# Side-chain changes in a minibinder against a DUF192 protein

The target was a DUF192 domain-containing protein, possibly just one domain of it. The site combined a short helical patch with loops bearing aromatic residues and prolines. All structures and outcomes here were computational predictions, not laboratory measurements.

Target sequence: MKQKTLLIFLTIIILSGCTSKLTEVEKYPITIITQTGEVNIAAEAADEPGKIQTGLMHRKNLDANSGILFVFEKQEPVSFWMKNTLISLDMIFIFENGTISEVKTNVQPCHEDPCPTYPSNNPSKYVIEVNAEFCEKNGVNAGDRVNFEVLNSRS

Starting binder, 89 residues: MLLEVLKRIKLGEEEDVVVDILRDKETGKIIVDVWRLEGGKPKMYSDSVPEEYKEKLLKAALEYAEKYLGKVSEEDRERVEKAIDKYVK

Backbone model:
Amino acid sequence: MKQKTLLIFLTIIILSGCTSKLTEVEKYPITIITQTGEVNIAAEAADEPGKIQTGLMHRKNLDANSGILFVFEKQEPVSFWMKNTLISLDMIFIFENGTISEVKTNVQPCHEDPCPTYPSNNPSKYVIEVNAEFCEKNGVNAGDRVNFEVLNSRS
Amino acid sequence: MLLEVLKRIKLGEEEDVVVDILRDKETGKIIVDVWRLEGGKPKMYSDSVPEEYKEKLLKAALEYAEKYLGKVSEEDRERVEKAIDKYVK
């Protein structure tokens, strides 16, 4: 390729970089059907190995109704810990059919080695992590239904 | 952070005491986690020395399992030992 073509690509990349300099991460609306009403979460998707491994590590804060959605290839045993996680979280474990299997609340940051673990009692297809106290404040409990309609819809 | 679950073994007649063999993919360390279904708090033990690591993990796993079960059957001891031998070098 000629040097002139390379210069044109570099210019385009610089302009794209300026216009795409966003801390914005793709977020998906998730609705939880609780006994007291509907609860909405704007979730980042962790649906590939690198994102799944990192999770919310090094995050200093998380917006009140924001979270991260872990999507596993199949319903499987999972275990988390809070190594390098700086904020307290609630963990919502979800069956493939969208039913919440369990909630682990007020999970604290860990500064030990090794850290305490948070294993699923049942195999999980999805896990949502949100700020601590979210589940208590919003009445999110085991048995509640999670709607992933936006993630499954096609236009 | 997700831990890789290499093996989950359920022990006892009720199959409600669990031994997990986990990997921290950041460091490569193996972690043996022993816990009870429906309300038990997980107990973690890890050591980074491979040869001593295996012996310490097995000893810790059996000690923690014994706390939950009172007595670990010979069959269950063999299942835990076999799993640790397979996944821990």

The binder's N-terminal loop lay along the target's Ser79 to Trp81, and its strands covered the neighbouring loops. Each mutant was built on and compared with the template, the best design up to that point.

## Tyrosine 68 to leucine

The binder's Tyr68, in helix 1, had no steady target contact. When it came to leucine here, predicted binding got better, and the mutant became the template. Leu68 made no steady contact either, although the binder's Leu3 gained packing against the target's Ser79. Any benefit was probably indirect.

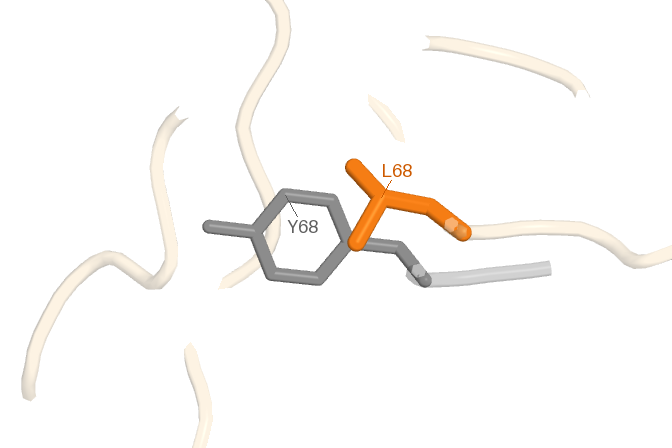
Tyrosine 68 to leucine, with the old side chain gray and the new one orange; target residues, blue in these close-ups, are too distant to appear. The close-ups each come from a single predicted structure, whose polar contacts are dashed; some don't hold up in repeat predictions, and the text doesn't count them.

## Arginine 8 to leucine

Arg8, on binder strand 1, packed against the target's Pro77 and hydrogen-bonded to its Ser120 backbone. This change sharply decreased predicted affinity. Leucine still touched Pro77 but could not form the hydrogen bond, and the binder's Val5 lost contact with that proline. Arginine's long reach and polar tip probably secured this edge.

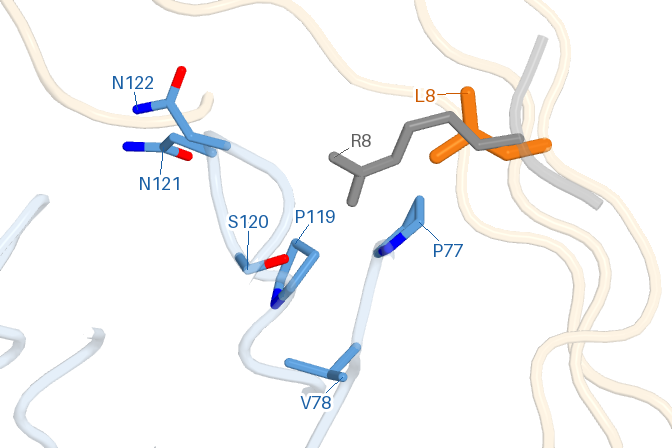
Arginine 8 to leucine, near the target's Pro77 and Ser120.

## Leucine 3 to valine

Leu3, in the binder's N-terminal loop, formed a backbone hydrogen bond with the target's Ser79 and packed against Ser79, Trp81 and Thr117. Valine was predicted to be detrimental to binding. It kept the bond and added contact with the target's Phe80, but lost Thr117, while the binder's Leu22 lost Ser79. The shorter side chain may have filled this space less well.

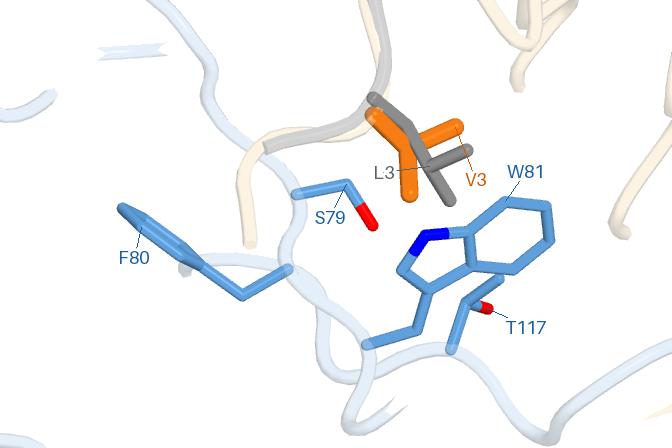
Leucine 3 to valine, among the target's Ser79, Phe80, Trp81 and Thr117.

## Methionine 1 to tyrosine and leucine 3 to tyrosine

The binder's Met1 packed against the target's Met57 and Trp81 and paired backbones with Trp81, which Leu3 also touched. Modelled engagement of the target by the double mutant waned steeply. No reliable bound arrangement emerged. The rings may have crowded the backbone pairing, but neither could be blamed alone.

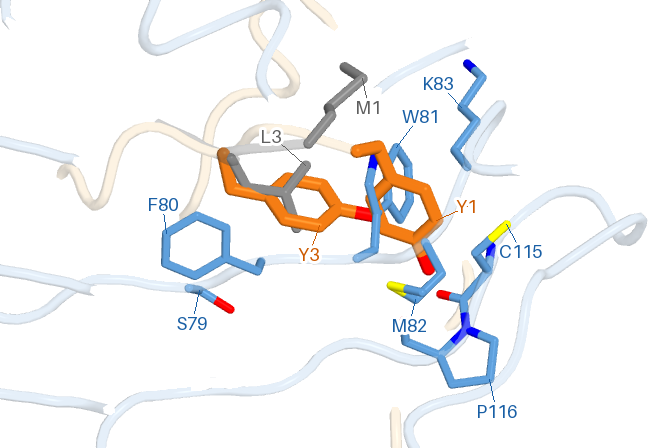
Methionine 1 and leucine 3 to tyrosine, overlaid on the template's pose near the target's Ser79 to Lys83.

## Leucine 3 to valine and leucine 22 to isoleucine

Leu22, on binder strand 2, shared the target's Ser79 with Leu3. With both replaced, predicted binding got much worse, and the binder could not be placed with confidence. Valine alone had cost less, suggesting that isoleucine added to the damage, perhaps because branching next to the backbone fitted poorly here.

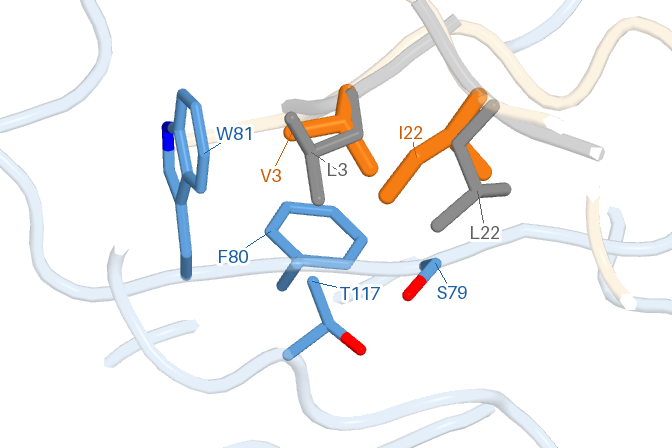
Leucine 3 to valine and leucine 22 to isoleucine, near the target's Ser79 and Thr117.

## Leucine 2 to alanine and leucine 3 to methionine

The binder's Leu2 nestled against the target's Ile52, Phe72 and Phe80, while Leu3 lay over Ser79, Trp81 and Thr117. Together, these changes greatly decreased predicted affinity. Ala2 still touched both phenylalanines but traded packing on Ile52 for a backbone hydrogen bond. Met3 lost packing on Ser79, and the binder's Leu22 gained Thr117. Alanine probably underfilled the hydrophobic pocket, though it was not tested alone.

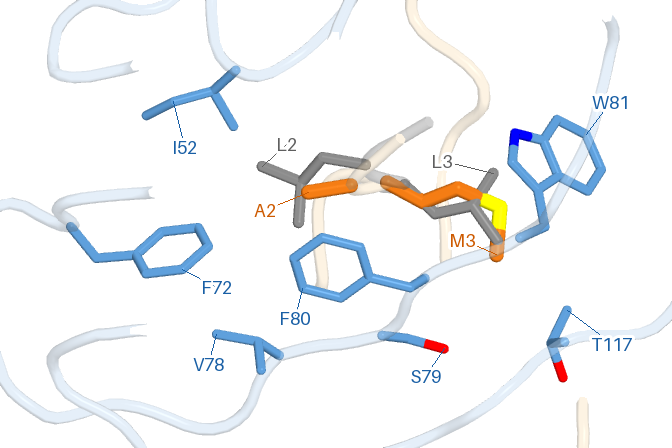
Leucine 2 to alanine and leucine 3 to methionine, beside the target's Ile52, Phe72, Phe80 and Trp81.

## Isoleucine 31 to glutamate and aspartate 33 to phenylalanine

On binder strand 3, Ile31 packed against the target's Trp81, and Asp33 hydrogen-bonded to its Thr117. The pair of changes was predicted to be highly detrimental to binding, and the complex had no dependable geometry. Placing a charge against tryptophan or replacing a hydrogen-bond acceptor with a bulky ring could each have been responsible.

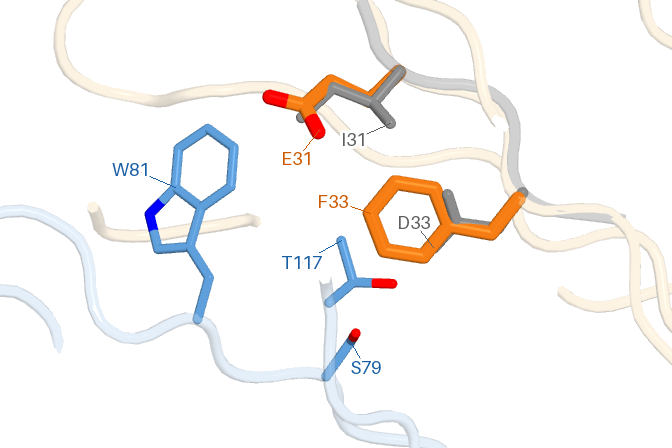
Isoleucine 31 to glutamate and aspartate 33 to phenylalanine, overlaid on the template's pose near the target's Trp81 and Thr117.

## Leucine 3 to methionine and methionine 44 to glutamine

In the template, Leu3 touched the target's Ser79, Trp81 and Thr117, and Met44, on binder strand 4, touched its Pro119. Predicted engagement persisted essentially unchanged, and the template was kept. Met3 held Ser79 and Trp81 but lost Thr117, while Gln44 exchanged proline packing for a hydrogen bond to the target's Cys115 backbone. Both flexible replacements seemed tolerable, although opposing effects might have cancelled.

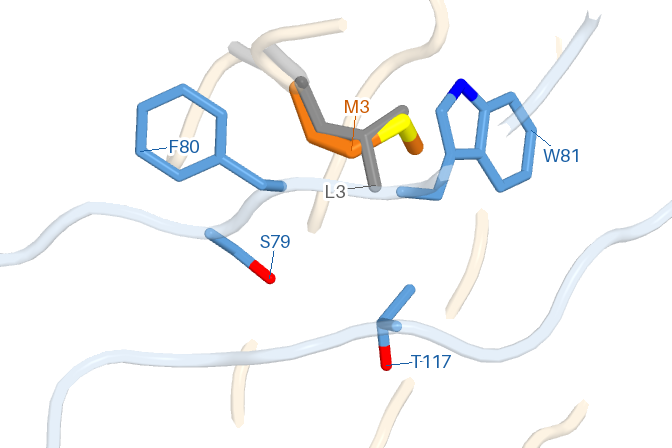
Leucine 3 to methionine, beside the target's Ser79, Trp81 and Thr117.

## Methionine 1 to tryptophan

The binder's Met1 lay against the target's Met57 and Trp81. With tryptophan in its place, predicted binding got far worse. Trp1 kept those contacts and the backbone hydrogen bond and also reached the target's Asn84, while the binder's Met44 gained Thr117. The contacts did not explain the decline; possibly the rigid ring fitted less comfortably than methionine.

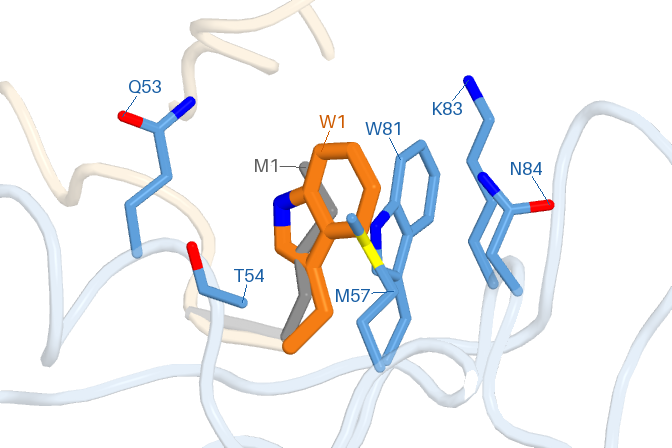
Methionine 1 to tryptophan, near the target's Met57, Trp81 and Asn84.

## Aspartate 47 to lysine and leucine 57 to alanine

Neither Asp47, on binder strand 4, nor Leu57, in binder helix 1, touched the target steadily. The paired changes increased predicted affinity, and this mutant became the template, retaining Leu68. The new residues also lacked steady contacts. Altered charge or internal packing might have helped, but their contributions could not be separated.

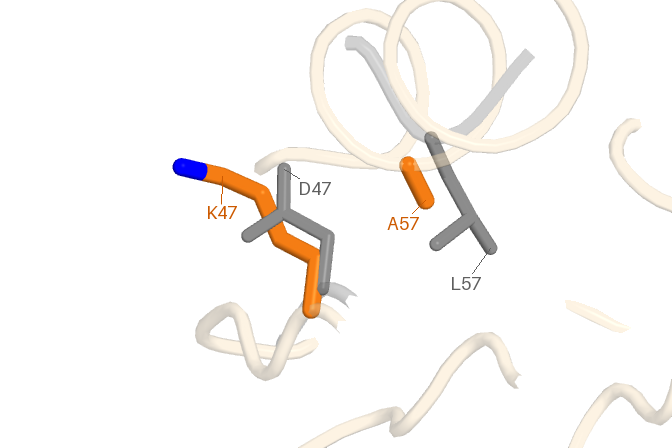
Aspartate 47 to lysine and leucine 57 to alanine, with no target residue close enough to draw.

## Leucine 2 to methionine and arginine 8 to tyrosine

The binder's Leu2 occupied the target's Ile52, Phe72 and Phe80 pocket, and Arg8 spanned its Pro77 and Ser120. This combination was predicted to be severely detrimental to binding, leaving the binder's position uncertain. Losing arginine was a plausible cause, given the earlier leucine substitution there, but methionine's share remained unknown.

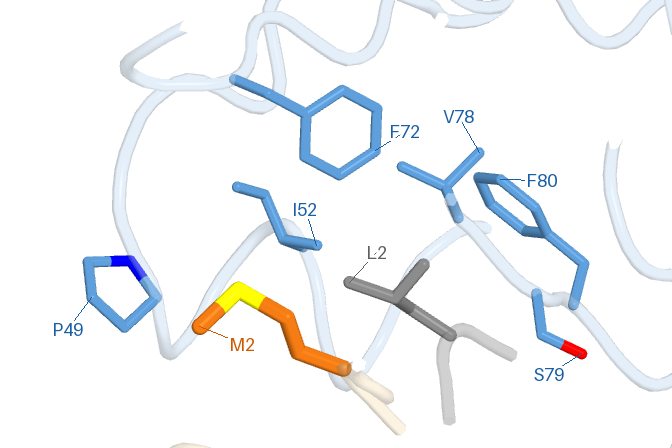
Leucine 2 to methionine, near the target's Ile52, Phe72 and Phe80.

## Leucine 22 to lysine

The binder's Leu22 rested against the target's Ser79. Modelled engagement by the lysine mutant waned markedly. Lys22 kept that packing and even added hydrogen bonds to the target's Ser79 and Thr117. These may not have repaid the cost of drawing a charged group out of water.

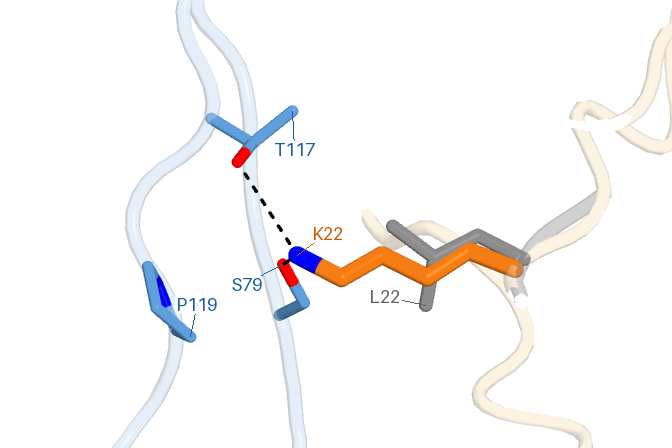
Leucine 22 to lysine, near the target's Ser79, Thr117 and Pro119.

## Lysine 29 to arginine

Lys29, on binder strand 3, formed a salt bridge with the target's Asp113. When it came to arginine, predicted binding stayed about where it was, and the template stood. Arg29 made no steady contact, suggesting that the bridge had contributed little.

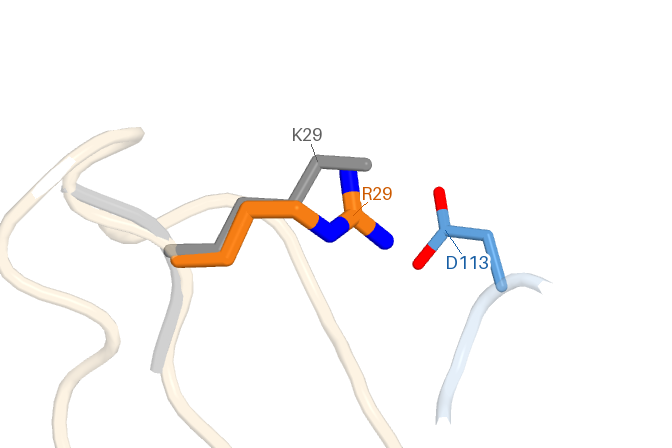
Lysine 29 to arginine, near the target's Asp113.

## Methionine 44 to proline

The binder's Met44 packed against the target's Pro119. The proline change decreased predicted affinity drastically. Pro44 only grazed the target's Thr117, and the binder's Leu3 lost its contact with that residue. Proline lacks both reach and a backbone NH, so it may have distorted a strand that had accommodated glutamine.

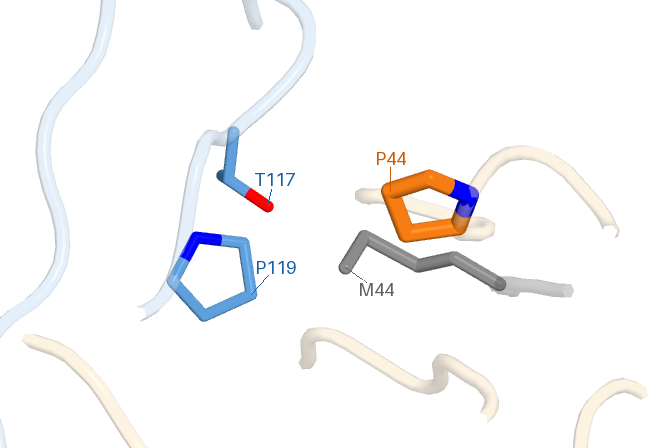
Proline replacing methionine 44, near the target's Thr117 and Pro119.

## Arginine 8 to methionine

The binder's Arg8 touched the target's Pro77 and hydrogen-bonded to its Ser120 backbone. Methionine was predicted to be very detrimental to binding, and no trustworthy complex resulted. It offered length without a hydrogen-bond donor, again suggesting that arginine's tip mattered.

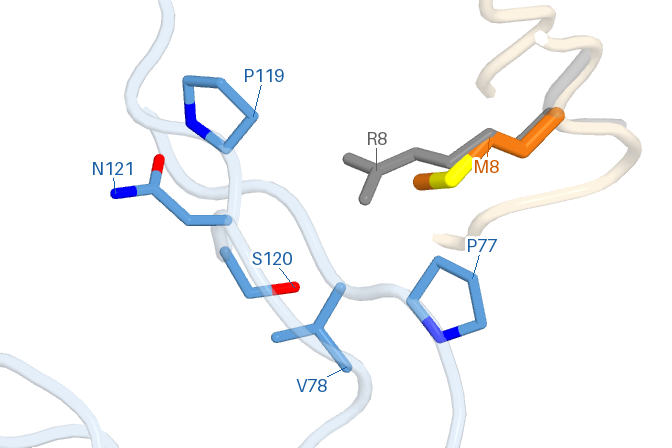
Arginine 8 to methionine, overlaid on the template's pose near the target's Pro77 and Ser120.

## The best design

The best design carried tyrosine 68 to leucine, aspartate 47 to lysine and leucine 57 to alanine. It was predicted to bind far better than the starting binder, with a confidently modelled interface.

Final binder: MLLEVLKRIKLGEEEDVVVDILRDKETGKIIVDVWRLEGGKPKMYSKSVPEEYKEKALKAALEYAEKLLGKVSEEDRERVEKAIDKYVK

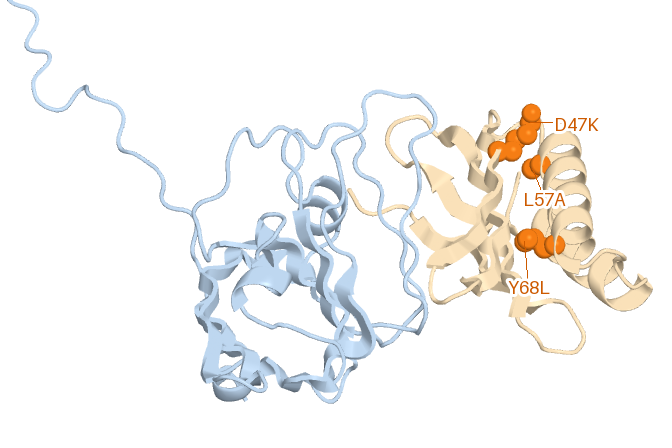
The final complex, with the target pale blue, the binder pale orange and the changed side chains as orange spheres.

## What this target wants from a binder

The predictions favored an N-terminal loop pairing its backbone with the target's Ser79 and Trp81. On the binder, they favored flexible methionine at position 1, leucine filling the hydrophobic pocket at 2, and leucine, or possibly methionine, at 3. They also favored arginine at 8, reaching the target's Ser120 backbone, and leucine at 22. Nonpolar Ile31 against the target's Trp81 and polar Asp33 against its Thr117 appeared worth keeping, though they were only changed together. Binder positions 29 and 44 allowed some latitude.

The predictions disfavored large rings at the binder's N terminus, shorter side chains at 2 or 3, nonpolar replacements at 8, lysine at 22 and proline at 44, with the evidence at position 2 coming only from paired changes. Extra contacts did not guarantee better predicted binding: the gains came from preserving the contacting side chains and changing positions that never steadily touched the target.